The target is a Rap1a immunity protein domain-containing protein from Acetobacteraceae, possibly a single domain of it: MSNMSRAGLLLASGVAFFSLGQAAHAQRVSTVTGKTLGTMCSQKKGVALCDAYLSGVMDSEVWSHDYAALNHDGAPTAFCVPKEQKTPQVRNVVVAWLGAHTDALSQPAGKGVYRALHENYPCGSTMTAPAATSGGKK

The starting design is a 64-residue minibinder: DFDFDELDEDEFIEALEDAIEFMIEQAEEYKEEYGDNEEDLLAYISDLLAILGIFIAYYFRRRR

Predicted complex (target, then binder):
Amino acid sequence: MSNMSRAGLLLASGVAFFSLGQAAHAQRVSTVTGKTLGTMCSQKKGVALCDAYLSGVMDSEVWSHDYAALNHDGAPTAFCVPKEQKTPQVRNVVVAWLGAHTDALSQPAGKGVYRALHENYPCGSTMTAPAATSGGKK
Amino acid sequence: DFDFDELDEDEFIEALEDAIEFMIEQAEEYKEEYGDNEEDLLAYISDLLAILGIFIAYYFRRRR
């Protein structure tokens, strides 16, 4: 009885998903907003929290990418912060970005951080040799 | 000036005290701006506490 109920629920689960149509809401998102993060990163009292938050986001992106690779998901890394980049530099990039994107202040902080880091630390400054034909050799 | 990765114990305690004070201020501002719905305020405080926990974890990871 219990085993048949679990097997039967596979079809019912599909029906339940149909009712809402919002696939990406299985995950919890923090209530910390871009406004709170911006304040956190701009004040002496908040910088420890700011640096911890940014470090956690950067660490999580690495593990998210590694885990996706284990599951044969080729999704690219969202941003590539150089290992030598110091925390104050990352903090200043995020603060400046939030100041330029006031719509992010009312949105989740993690969304703003991802966008700020994506724009300021792009992966794949592509090394495709675009100027190879300028020499005219082949 | 704030060296997140090289804190000694006195600096860590000071940063911890500063962070707690900041969180209290942010919770008060949240309540003033969005009202005193207890569930929303507790969720906000819990998310700030999670960040504090990350700070503490990074400090003790560094000490190993």

The site is mostly helical. At its center, the target's M40, L49 and Y53 and the small A48 and A52 offer a nonpolar surface to the binder's two helices. The target lysines K35, K44 and K45 face acidic side chains on binder helix 1, while helix 2 runs from the target's S30 and T31 to its S55 and D59. The binder's N-terminal loop lies against target V47, A48, D51 and A52. Every structure and every effect on binding described here is computed, and none is measured.

The first mutant is F4W, in the binder's loop, where the phenylalanine rests on target D51 and A52. The predicted effect is negative. The tryptophan keeps D51 but loses A52, and binder D47 no longer packs against target T31. The larger ring probably fits this spot less well.

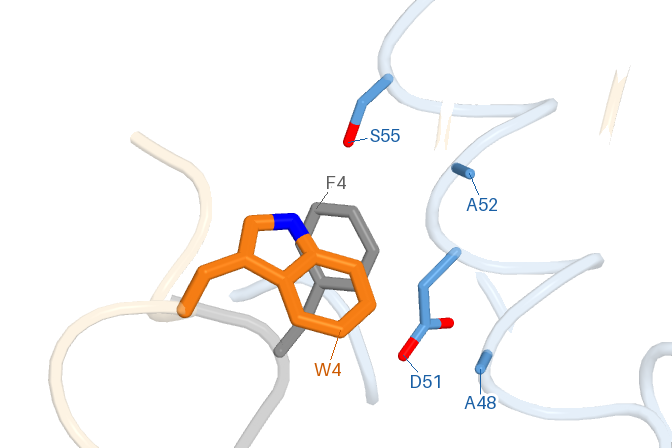
F4W beside target A48, D51, A52 and S55, with the old side chain in gray, the new one in orange and the target's residues in blue. In every panel, a dashed line is a polar contact in that particular model; some don't hold up in repeat predictions, and the text doesn't count them.

F2L+L48I+F55L changes the loop and helix 2. Binder F2 covers target V47 and A48, F55 also sits on A48, and L48 only grazes target V32, T36 and M40. The mutant underperforms in silico. L55 still meets A48 and I48 remains marginal, but L2 merely brushes target P88 and R91, and binder M23 loses target L49. The departure of the ring at position 2 is a plausible cause, though it is not isolated.

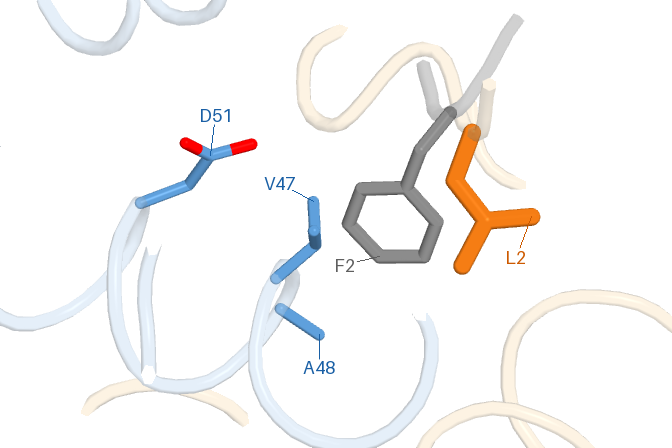
F2L with target V47, A48 and D51.

A15H+E21R+E33Q falls on helix 1, where A15 is just within reach of target A48, and E21 and E33 form salt bridges with target K45 and K35. This set is predicted to diminish binding. H15 now packs against A48, but both salt bridges are gone, as is the packing of binder Y44 on target T36. Removing acids and placing an arginine near a lysine likely weakens the charge match.

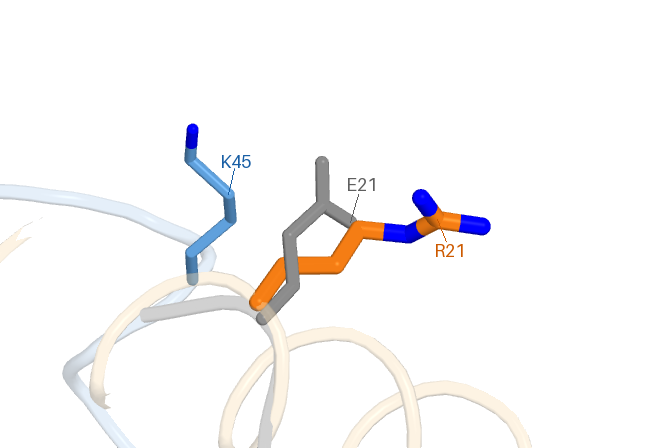
E21R next to target K45.

F2Y+M23S+E33I replaces the ring over target V47 and A48, the methionine on target L49 and the glutamate paired with target K35. The predicted effect is strongly negative. No reliable pose emerges, so there are no new contacts to interpret. Disturbing three separate parts of the interface at once may be too much.

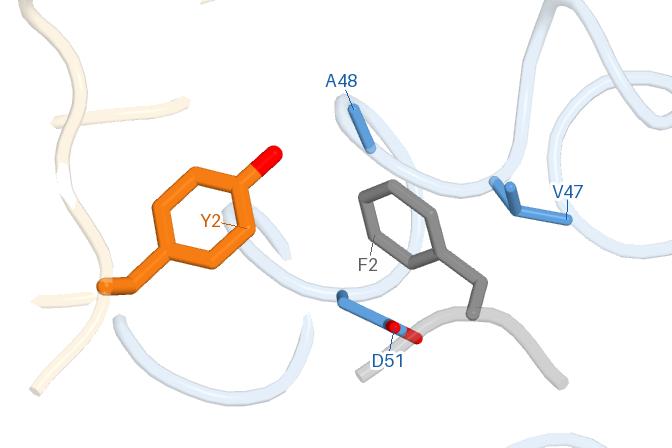
F2Y, laid onto the earlier design's pose, with target V47, A48 and D51.

F2M+E33H+Y44Q alters the same ring and glutamate, along with the helix 2 tyrosine that packs on and hydrogen-bonds to target T36. The combination is predicted to be harmful. M2 only skims target P88, and H33 has no stable partner. Q44 moves to target T31 and bonds to its backbone, while binder D47 trades packing on T31 for a hydrogen bond to target S30. These polar gains apparently do not repay the losses.

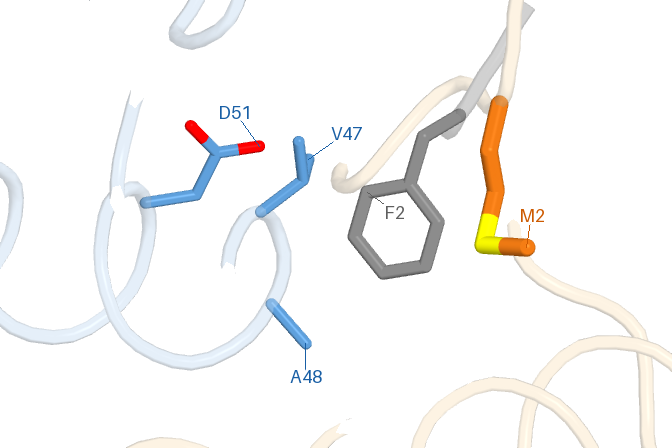
F2M with target V47, A48 and D51.

F55W enlarges the helix 2 ring that sits on target A48. It underperforms in silico. The tryptophan reaches both A48 and A52, but binder F2 shifts from target V47 and A48 to D51, S55 and M58, and binder Y58 loses its hydrogen bond to the S55 backbone. The added bulk seems to come at the expense of its neighbors.

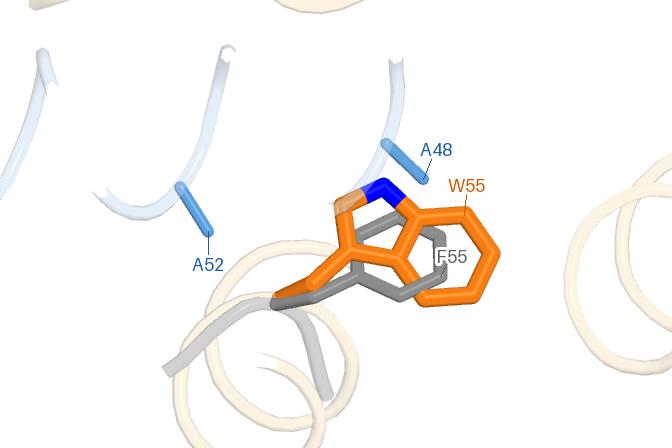
F55W over target A48 and A52.

A19M lengthens a helix 1 alanine that lies against target L49. Binding is predicted to diminish. The methionine touches A48 as well as L49, yet binder L52 loses L49 and binder D47 stops packing on target T31. A long side chain here may prop the two proteins apart.

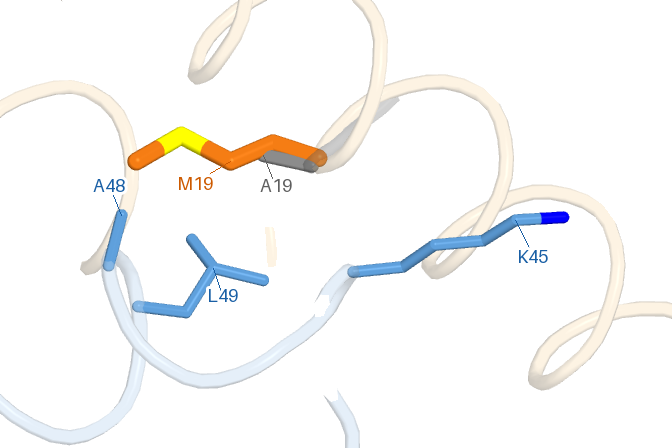
A19M among target K45, A48 and L49.

A19L puts a branched side chain in place of that same alanine on target L49. It is predicted to be very harmful, and the complex has no dependable pose. Together with A19M, this suggests a tight space, to which leucine adapts even less well than flexible methionine.

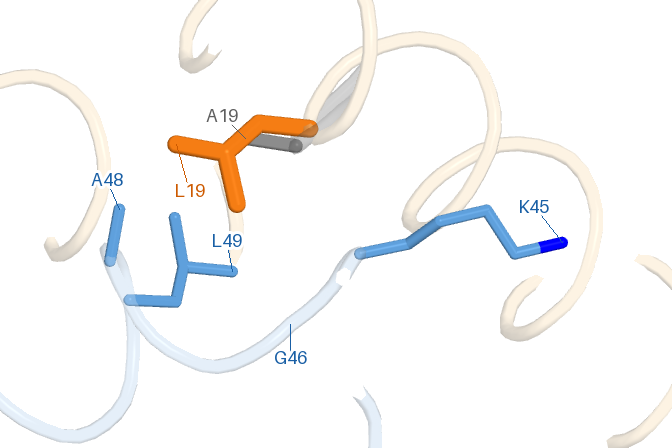
A19L among target K45, G46, A48 and L49.

In F4I+A43R+Y58R, the outgoing F4 rests on target D51 and A52, A43 hardly reaches target T31, and Y58 lies on target S55, hydrogen-bonding to its backbone and to target D59. The mutant outperforms the starting design in silico and becomes the running best. I4 keeps both partners, adds target T87 and makes a backbone hydrogen bond to D51. R43 packs on T31, and R58 stays on S55 while forming a salt bridge with D59. Binder F2 and D3 gain target D51 and P88, respectively, although binder Y44 and D47 lose some packing. A better-seated loop and the new charge pair could both contribute, and their shares cannot be separated.

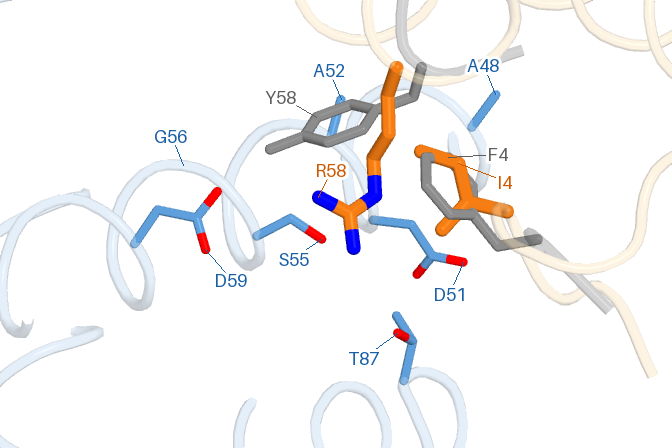
F4I and Y58R with target residues including D51, A52, S55, D59 and T87.

On this new background, D3K+E25D+L52I replaces binder residues that touch target P88, pair with target K45 and pack on target L49, respectively. It is predicted to diminish binding sharply. I52 retains L49, but neither K3 nor D25 holds a contact, and binder F2 loses target V47, A48 and a backbone hydrogen bond to R91. The charge reversal may unseat the loop, and the shorter acid may fall short of K45.

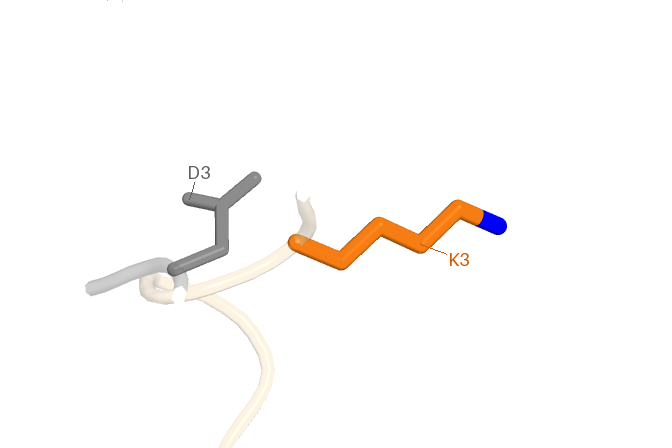
D3K, with the old binder laid onto the new pose and no target residue near enough to draw.

E21W+F22L+S46H involves the binder's E21, paired with target K45, its F22, spread across target T39, M40, K45, G46 and L49, and its S46, which has no stable contact. The predicted effect is neutral, and the running best stays. W21 and H46 make no lasting contact, L22 keeps only M40 and K45, and the binder's loop loosens, while binder I51 gains target V32. The contacts do not explain why these losses cost so little.

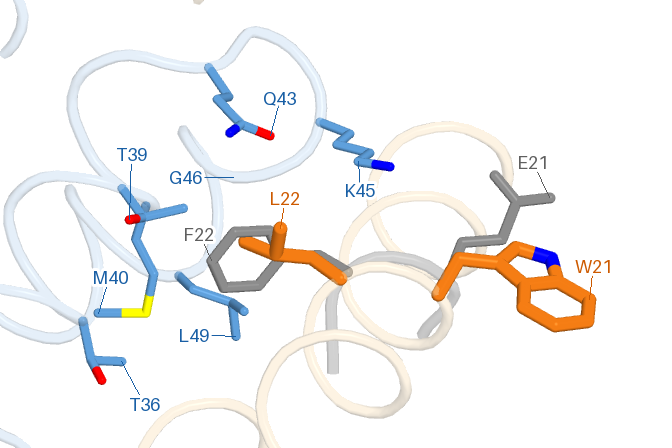
F22L and E21W with target residues including T39, M40, K45, G46 and L49.

M23I exchanges the helix 1 methionine on target L49 for a branched residue. This substitution is predicted to boost binding and joins the running best. The isoleucine packs on the same leucine, and a hydrogen bond from binder D5 to target T87 disappears, so the contacts show no obvious gain. A less flexible hydrophobic side chain may simply fit more snugly.

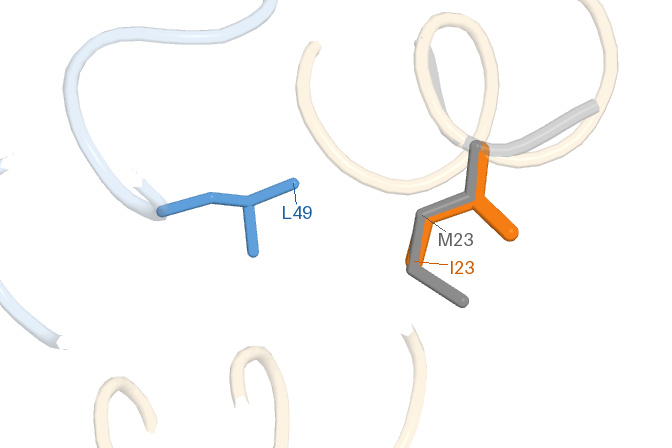
M23I against target L49.

A19S adds a hydroxyl to the alanine, which in the running best touches target L49 and makes a backbone hydrogen bond with target K45. It is predicted to be harmless, with no gain, and is not kept. The serine holds L49 without the backbone bond. Set beside methionine and leucine, it suggests that small size matters most here.

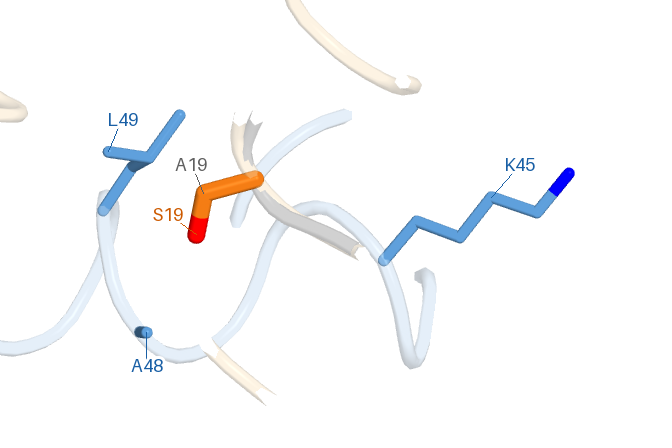
A19S among target K45, A48 and L49.

F2H+E14Q+D47G affects three regions. Binder F2 packs on target V47, A48 and D51 and bonds through its backbone to R91, E14 pairs with target K44, and D47 touches target S30 and hydrogen-bonds to T31. The predicted effect is negative. H2 only grazes target P88, Q14 has no steady partner and G47 barely reaches target V32. Binder D18 also loses its salt bridge to K44. Scattered gains, such as binder I51 on target M40, apparently cannot offset this.

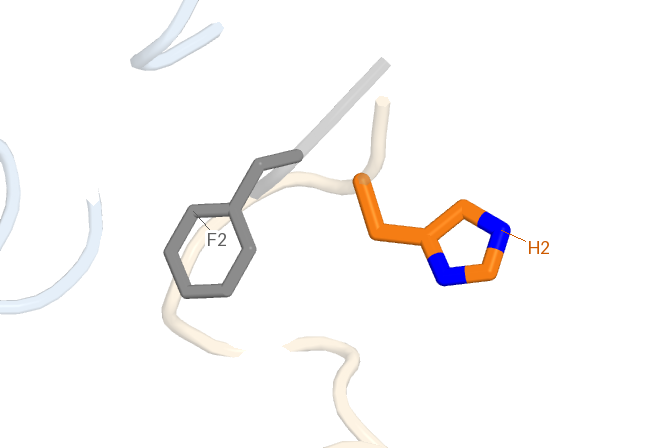
F2H, with the old binder laid onto the new pose and no target residue within drawing range.

E14V+E21D+R58H replaces the glutamates paired with target K44 and K45, plus the arginine, which by now rests on target S55 without a steady D59 salt bridge. Predicted binding is essentially unchanged, and the mutant is not carried forward. V14 makes no stable contact, D21 touches K45 without a salt bridge, H58 skims S55, and binder I51 gains target M40. Binder D18 and E25 face the same lysines and may make the lost pairs dispensable.

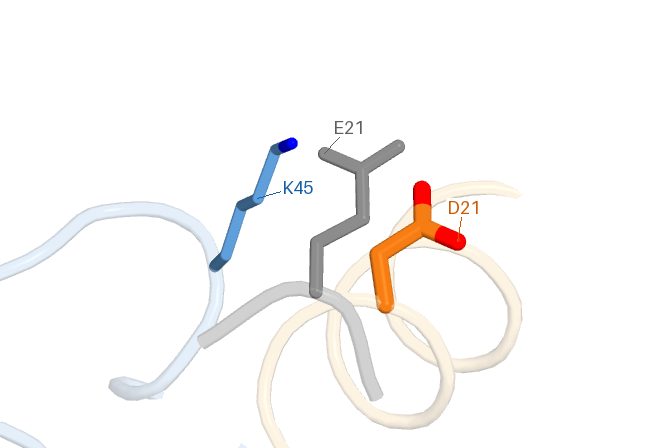
E21D next to target K45.

Y34N+A50S+I54M changes two binder residues with no steady target contact, along with I54, which packs on target A52. It is predicted to be helpful and becomes the running best. M54 sits on the same alanine, while N34 and S50 stay out of contact. The contacts leave the gain unexplained, and no single substitution can be credited.

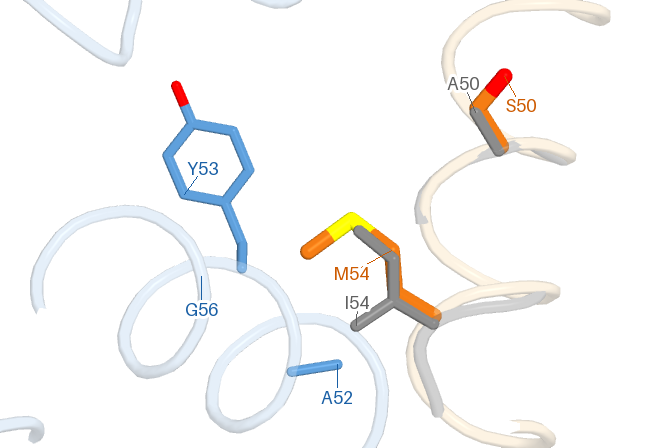
I54M and A50S near target A52, Y53 and G56.

The best design overall carries F4I+M23I+Y34N+A43R+A50S+I54M+Y58R. It far outperforms the start in silico, and its interface is predicted with confidence.

Final sequence: DFDIDELDEDEFIEALEDAIEFIIEQAEEYKEENGDNEEDLLRYISDLLSILGMFIARYFRRRR

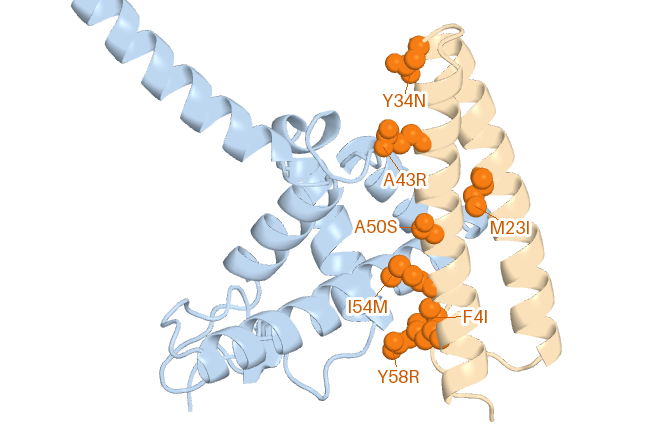
The final complex, with the target in pale blue, the binder in pale orange and the side chains that differ from the start as orange spheres.

For this target, the predictions favor a closely fitted hydrophobic center. Binder F22, I23, I51 and L52 surround target L49, while M54 and F55 cover target A52 and A48. Isoleucine is preferred to methionine at binder position 23, and position 19 should stay as small as alanine or serine. Extra bulk is disfavored, whether methionine or leucine at 19 or tryptophan at 4 or 55.

In the binder's loop, the predictions favor F2 over target V47 and A48, with D3 by target P88 and I4 on target D51 and A52. Every mutant that replaces F2 underperforms in silico, although each carries other substitutions too.

Around the center, they favor an acidic helix 1, with D18, E25, E29 and E33 facing the target's lysines. Binder E14 and E21 appear more negotiable, but basic residues at 3 or 21 occur only in mutants predicted to bind less well. On helix 2, Y44 and D47 supply hydrogen bonds to target T36 and T31, and arginines at 43 and 58 suit the polar edges, though neither is shown to help on its own.